The target is the antitoxin Xre/MbcA/ParS-like toxin-binding domain-containing protein from Candidatus Yanofskybacteria.

Target sequence: MKNKTTYSQLGKTLGLTDEEFFLLNSAITDNYDIDIPDGEREESIGFRCLNDLMAHIKLLCETVDLLKEVFPDEKIARWFKAKNQLFGGRIPLEIAETQEGAQKLKSFANWLAGHNLCS

Starting binder, the first baseline: MNVKEAIELFKEIVEHLERGVENPGDIKRPLARYLLIIKSFIKLTIKIADEEDAKKLEEVLKRVNEAMEKNEENIKQ

A model of the two together, with the target as the first chain:
């Protein structure tokens, strides 16, 4: 059974310091705070937001797992931090902050792993 | 909603927080906001968890509160 990338391992594999990883997670989590005042969240909205947060983190972990099939960890970290023409010259790490961006990153990783595995 | 998957995530988040941040100054406000949102999610999950899982979530919530208190102290300095 392949090792799955956990939340704890995600920041390390992306080559992030603890501070950088906290900032990434804060940026990701902000997408799922629907301006509900402090105190009790409305239950249905809150559960949907939590599910979406977990799905977002899972997309990034799955992206890393797919990239590990074809790249060493050092290359994955460099790739996430470098401007990339496939994403309009944007840095993959910036794209990862939104769920749409995370889906694009997983789609790329899935394509790359599929071409590498389908010979 | 997968309560056990959420517990796993929250435990990993708090373990990361407890390891600490060497230079928290520039990130204290984003960190405090992030923890407040996570705390709200933990409280929501407790509402639907069985007794055993709720106990795990209450312990994680206690650890997050302690991390938030530590962060607030560092902000005041």
């Amino acid at each position: 059974m392949k090792n799955k990338t956990t939340y704890s391992q995600l920041g390390k594999t992306l080559g992030l310091t603890d501070e950088e990883f906290f900032l990434l997670n804060s940026a990701i989590t902000d997408n799922y705070d629907i301006d509900i005042p402090d105190g009790e969240r409305e239950e249905s909205i809150g559960f949907r937001c939590l599910n979406d947060l977990m799905a977002h983190i899972k997309l990034l972990c799955e992206t890393v797992d797919l990239l590990k099939e074809v790249f060493p960890d050092e290359k994955i970290a460099r790739w996430f931090k470098a401007k990339n023409q496939l994403f309009g010259g944007r840095i993959p790490l910036e794209i990862a902050e939104t769920q749409e961006g995370a889906q694009k990153l997983k789609s790329f990783a899935n394509w790359l792993a599929g071409h590498n595995l389908c010979s | 909603m997968n309560v056990k998957e959420a517990i796993e995530l929250f435990k990993e988040i708090v373990e990361h927080l407890e390891r600490g941040v060497e230079n928290p100054g520039d990130i204290k406000r984003p960190l405090a906001r992030y923890l407040l949102i996570i705390k709200s999610f933990i409280k929501l999950t407790i509402k639907i968890a069985d007794e055993e899982d709720a106990k795990k979530l209450e312990e994680v919530l206690k650890r997050v509160n302690e991390a938030m208190e530590k962060n607030e102290e560092n902000i005041k300095q």

Every structure and every change in binding described here is a computed prediction, not a measurement.

With Asn2→Asp and Val60→Ile, is the binder predicted to hold the target more tightly? Seemingly not; its grip stays similar. The binder's loop residue 2 only grazes the target's Met54 as either Asn or Asp, and residue 60, in the third helix, makes no lasting contact. Neither swap is kept.

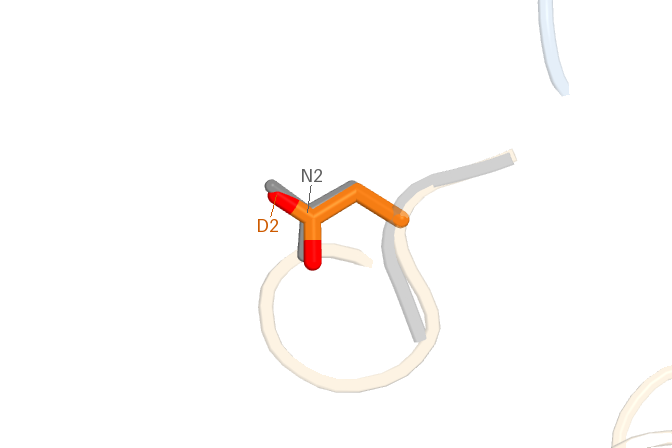
Asn2→Asp, with no target residue near enough to draw; close-ups show old side chains in gray, new ones in orange and target residues in blue. The close-ups each come from a single predicted structure, whose polar contacts are dashed; only those that persist from model to model count as bonds in the text.

Where does the Leu36→Arg variant land relative to the baseline? On par in predicted binding. Leu36, in the binder's second helix, has no steady partner. Arginine brushes the target's Asp35 but forms no salt bridge, so the opposite charges seem to add little. The baseline stands.

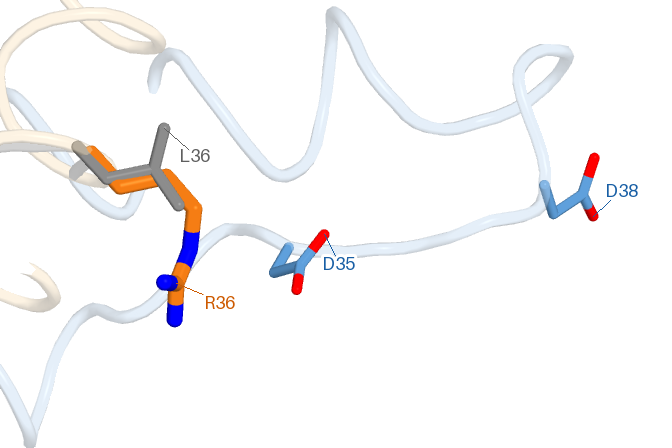
Leu36→Arg with the target's Asp35 and Asp38.

Should Met1→Leu with Ile27→Val count as a gain in predicted binding? No, the pair is neutral and is set aside. Leu1 keeps methionine's contacts with the target's Phe47 and Leu50 and adds Asn51. Val27, in a binder loop, meets the target's Glu19, Phe22 and Leu23 just as isoleucine does. These similar hydrophobic side chains apparently do the same jobs.

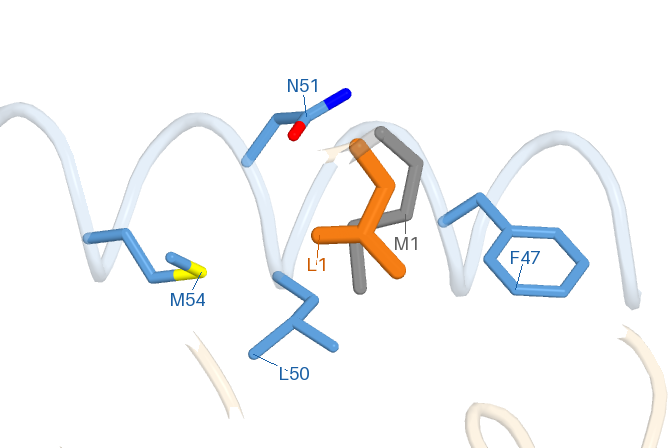
Met1→Leu with the target's Phe47, Leu50, Asn51 and Met54.

Do Met1→Ala and Asn2→Asp reduce the binder's predicted affinity? No, they leave it about as it is. Alanine gives up the target's Phe47 and Leu50 and just skims Asn51, while Asp2 still grazes the target's Met54. The methionine's packing therefore looks dispensable, though the baseline retains it.

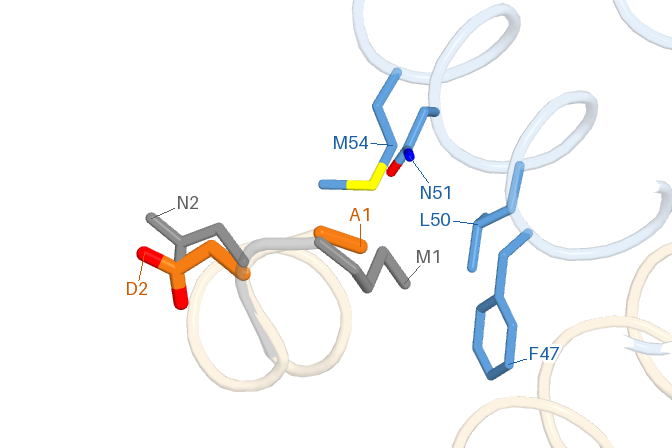
Met1→Ala and Asn2→Asp with the target's Phe47, Leu50, Asn51 and Met54.

Would Leu36→Glu with Leu44→Phe help or hurt the modelled interaction? Hurt, so both are dropped. Binder residue 36 still has no steady contact, and Phe44, in the second helix, meets the target's Glu43, Gly46 and Phe47 as leucine does. However, the binder's Lys47 loses its salt bridge to the target's Glu43, and the binder's Phe10 leaves the target's Leu50. The larger ring may shift the fit, but the two swaps cannot be judged separately.

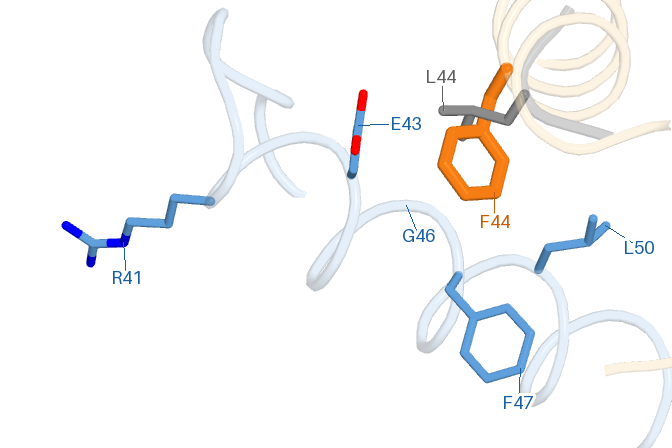
Leu44→Phe with the target's Arg41, Glu43, Gly46, Phe47 and Leu50.

Is the Met1→Trp variant expected to hold on more tightly? Seemingly not; its grip loosens greatly, and it is discarded. Tryptophan leaves the target's Phe47, lies against Leu50, Asn51 and Met54, and hydrogen-bonds to Asn51. Meanwhile the binder's Phe10 and Glu12 stop packing on the target's Leu50 and Tyr7, respectively. Since leucine and alanine are tolerated here, the likely trouble is bulk that displaces the first helix.

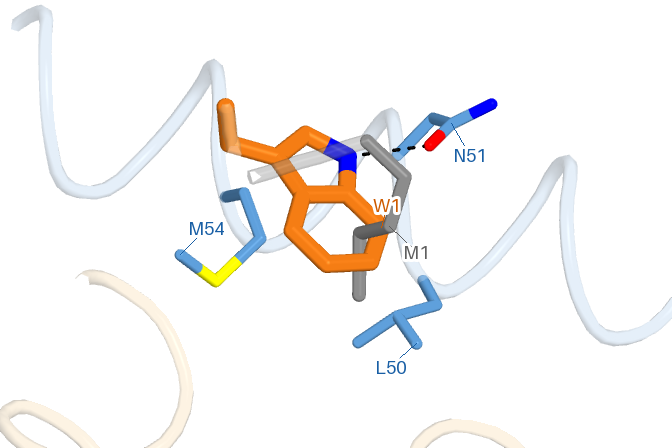
Met1→Trp, with the old binder laid onto the new pose, beside the target's Leu50, Asn51 and Met54.

Where does Glu22→Asp fall against the baseline? Level in predicted binding, so it is not adopted. Glu22, in the binder's first helix, has no steady partner. Aspartate makes a backbone hydrogen bond with the target's Glu19 but also brings two negative charges close together, and these effects may cancel.

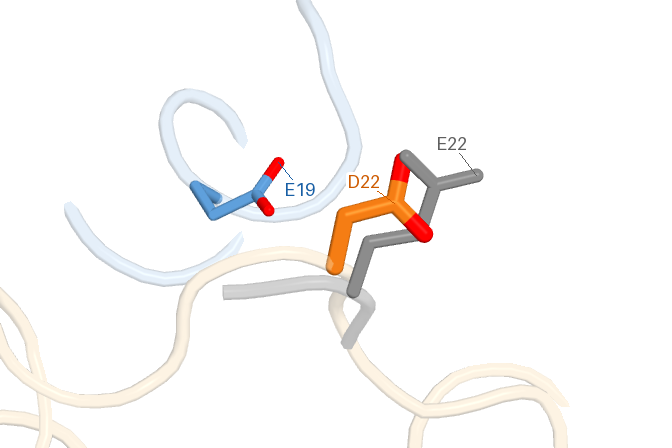
Glu22→Asp with the target's Glu19.

Do Leu17→Ser and Tyr34→Ile make a gain-of-binding variant? No, predicted binding is neutral and the baseline stays. In the first helix, Ser17 all but loses leucine's contact with the target's Phe22. In the second, Ile34 gives up tyrosine's hydrogen bond to the target's Tyr7 and its packing on Thr29, keeps Asn25 and Ser26, and picks up Phe22. That new hydrophobic contact may offset the losses.

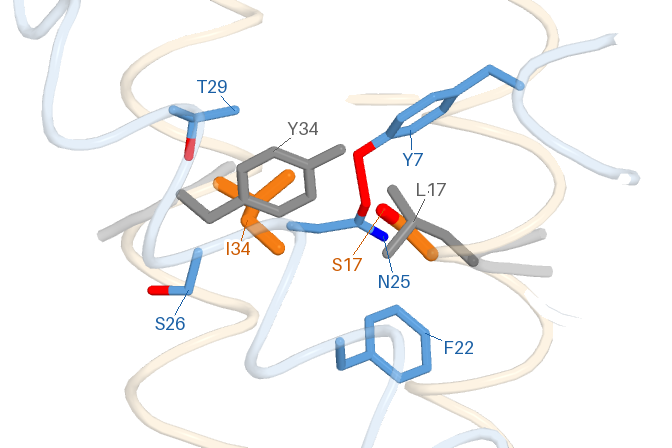
Tyr34→Ile and Leu17→Ser with the target's Tyr7, Phe22, Asn25, Ser26 and Thr29.

Does Leu44→Arg reduce the modelled affinity? Yes, and the swap is rejected. Leucine lies across the target's Glu43, Gly46 and Phe47, whereas arginine keeps only Gly46 and forms no salt bridge with Glu43. Together with the phenylalanine variant, this suggests a site suited to a medium-sized aliphatic side chain.

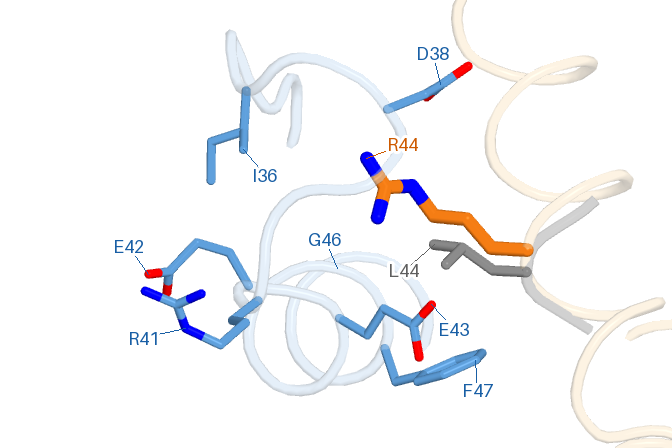
Leu44→Arg with nearby target residues, including Glu43, Gly46 and Phe47.

Would Glu12→Asn help or hurt? Neither, really, in the prediction. From the binder's first helix, Glu12 hydrogen-bonds to the target's Ser8 and to the backbone of Tyr7 and Ser8. The shorter asparagine loses these bonds but still rests on Tyr7. Perhaps water can replace such bonds at little cost. Glu12 remains.

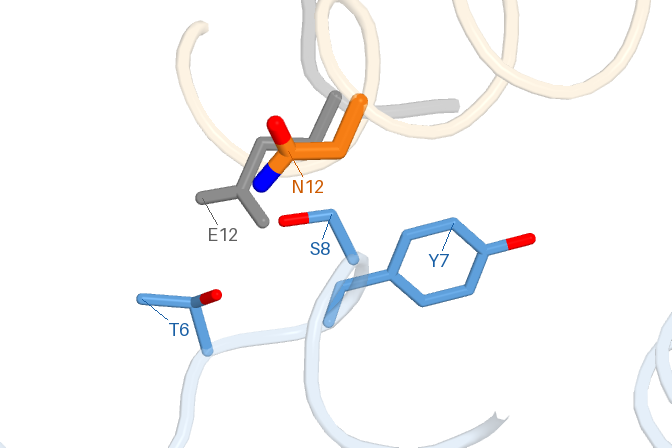
Glu12→Asn with the target's Thr6, Tyr7 and Ser8.

With Arg29→Tyr and Ser40→Phe, is the binder predicted to hold on more tightly? Seemingly yes, and this variant becomes the baseline. Both positions lie in the second helix and start without steady contacts. Tyr29 still has none, but Phe40 reaches the target's Ile36, Pro37 and Gly46. A ring covering nonpolar surface that serine leaves unused is the likelier explanation, although neither swap is tested alone.

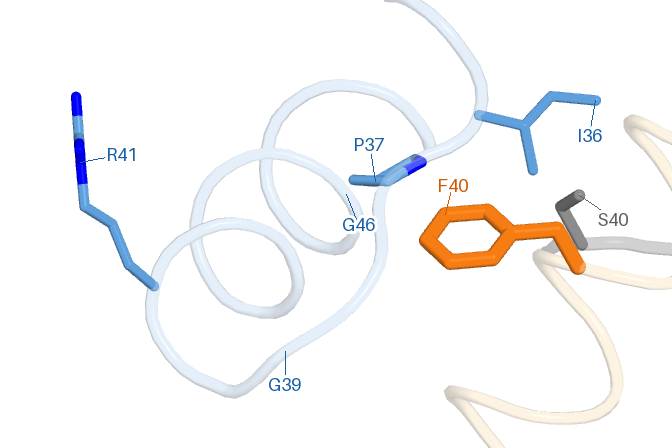
Ser40→Phe with the target's Ile36, Pro37, Gly39, Arg41 and Gly46.

Where does the variant with Leu9→Glu and Pro30→Ala land? Far below the baseline in predicted binding, and it is abandoned. In the baseline, the first helix's Leu9 sits against the target's Tyr7, Met54 and Ile57, and the second helix's Pro30 against the target's Phe22. The variant cannot be placed reliably, so its contacts are unknown. Burying a charge in a hydrophobic patch is a plausible cause, but losing the proline may also matter.

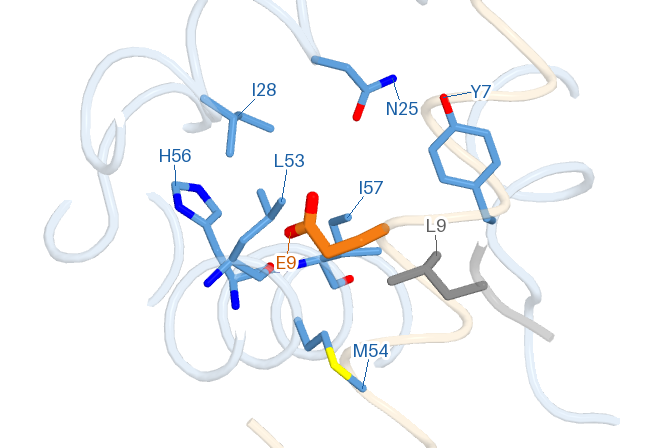
Leu9→Glu, laid onto the earlier design's pose, with target residues including Tyr7, Leu53, Met54 and Ile57.

Should Gly20→Val be considered a gain-of-binding swap? Yes, it gains predicted binding and joins the baseline. Glycine, late in the first helix, offers no side chain, while valine packs on the target's Asp18. Farther away, the binder's Phe41 gains the target's Ile34, and the binder's Ile37 and Phe40 lose the target's Asp33 and Ile36, respectively. The benefit may come from the added packing or from a less flexible backbone.

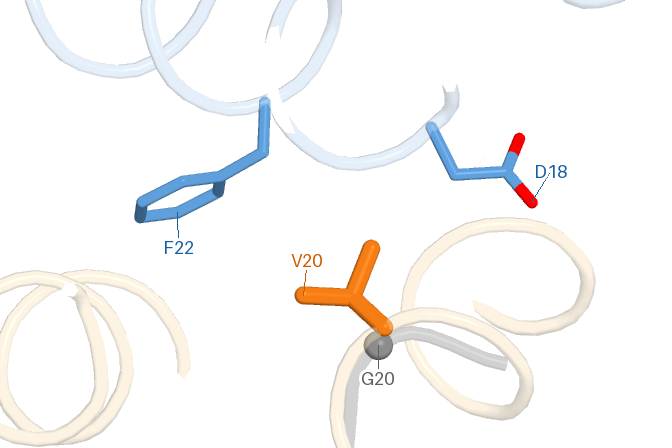
Gly20→Val with the target's Asp18 and Phe22.

Does Ala6→Lys reduce the predicted affinity? No, it leaves it much the same. Ala6, in the first helix, touches the target's Met54. Lysine keeps that contact, adds Leu50 and hydrogen-bonds to Asn51, but the binder's Met1 comes away from the target's Phe47 and Leu50. One set of contacts seems to replace another, and Ala6 stays.

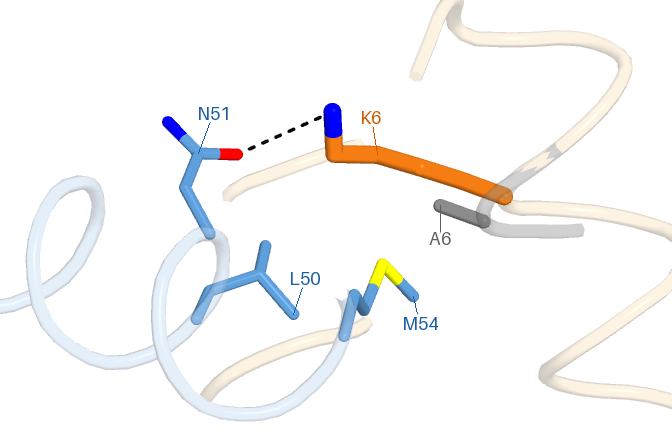
Ala6→Lys with the target's Leu50, Asn51 and Met54.

Would Glu15→Gln help or hurt the computed interaction? Neither, really. This first-helix position has no lasting contact with the target before or after, so removing its charge apparently matters little. The baseline is unchanged.

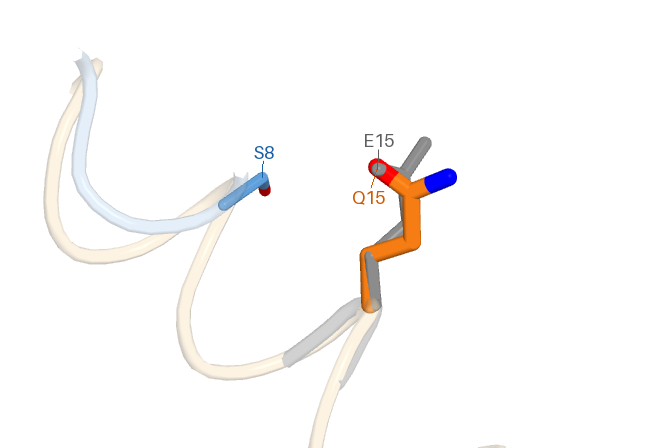
Glu15→Gln with the target's Ser8.

Is the Leu36→Ile variant expected to grip more tightly? Seemingly not; its hold stays similar. In the current baseline, the binder's Leu36 touches the target's Ile36, and the swap removes that contact. This fringe packing appears to contribute little, and the swap is not kept.

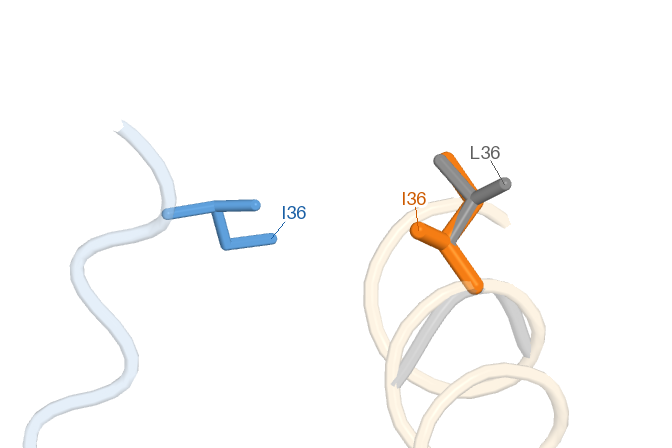
The binder's Leu36→Ile with the target's Ile36.

Where does Glu15→Asn with Ile27→Tyr land relative to the baseline? On par in the prediction, so neither is adopted. Binder residue 15 again has no steady partner, and Tyr27 meets the same target residues as isoleucine: Glu19, Phe22 and Leu23. With valine also tolerated, this loop position seems to accept a range of sizes.

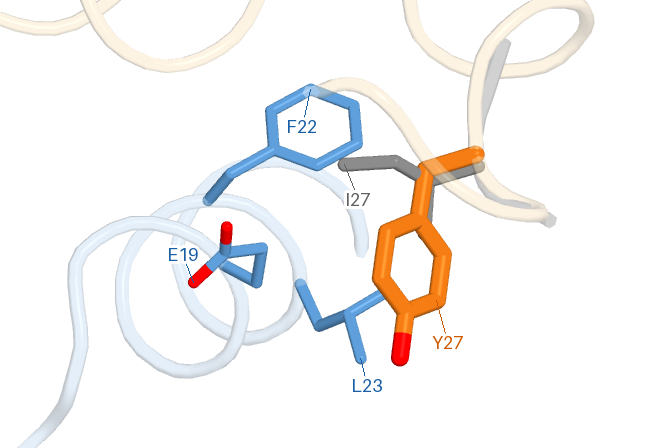
Ile27→Tyr with the target's Glu19, Phe22 and Leu23.

The best design of these rounds carries Gly20→Val, Arg29→Tyr and Ser40→Phe. It is predicted to bind better than the starting binder, with a confidently modelled interface.

Final sequence: MNVKEAIELFKEIVEHLERVVENPGDIKYPLARYLLIIKFFIKLTIKIADEEDAKKLEEVLKRVNEAMEKNEENIKQ

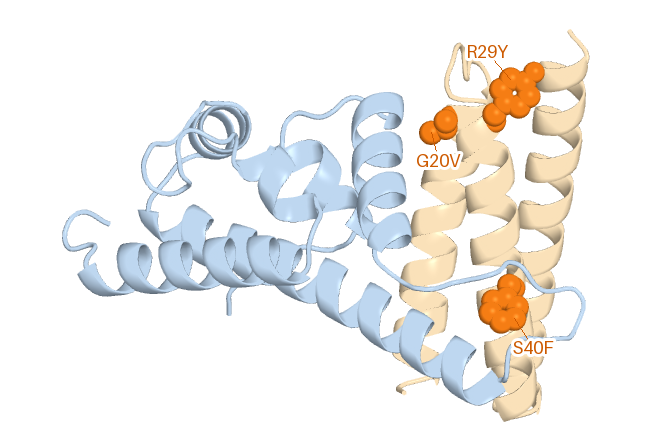
The final complex, with the target in pale blue, the binder in pale orange and the side chains that differ from the start as orange spheres.

The predictions favor a binder that lays two helices along the target's largely hydrophobic surface. In the first helix, nonpolar Leu9, Phe10 and Ile13 cover the target's Tyr7, Leu50 and Ile57. In the second, Phe41 meets the target's Ile34, Cys49, Leu50 and Leu53, while Leu44 and Ile48 cover its Phe47. The binder's His16, Ile27, Pro30, Leu31 and Tyr34 surround the target's Phe22. At the edges, the binder's Arg19, Arg33 and Lys47 pair with the target's Asp18, Asp30 and Glu43. Many of these positions are never swapped, so their roles rest on the modelled structure alone.

The favored additions bring packing where small side chains make none: valine at binder position 20 and, probably, phenylalanine at 40. Leucine is the preferred choice at 44, while 15, 27 and 36 look permissive. The predictions argue against tryptophan at 1 and arginine at 44 and, less certainly because they come in paired swaps, against phenylalanine at 44 and glutamate at 9. They also give little reason to chase an extra hydrogen bond at the expense of existing hydrophobic packing.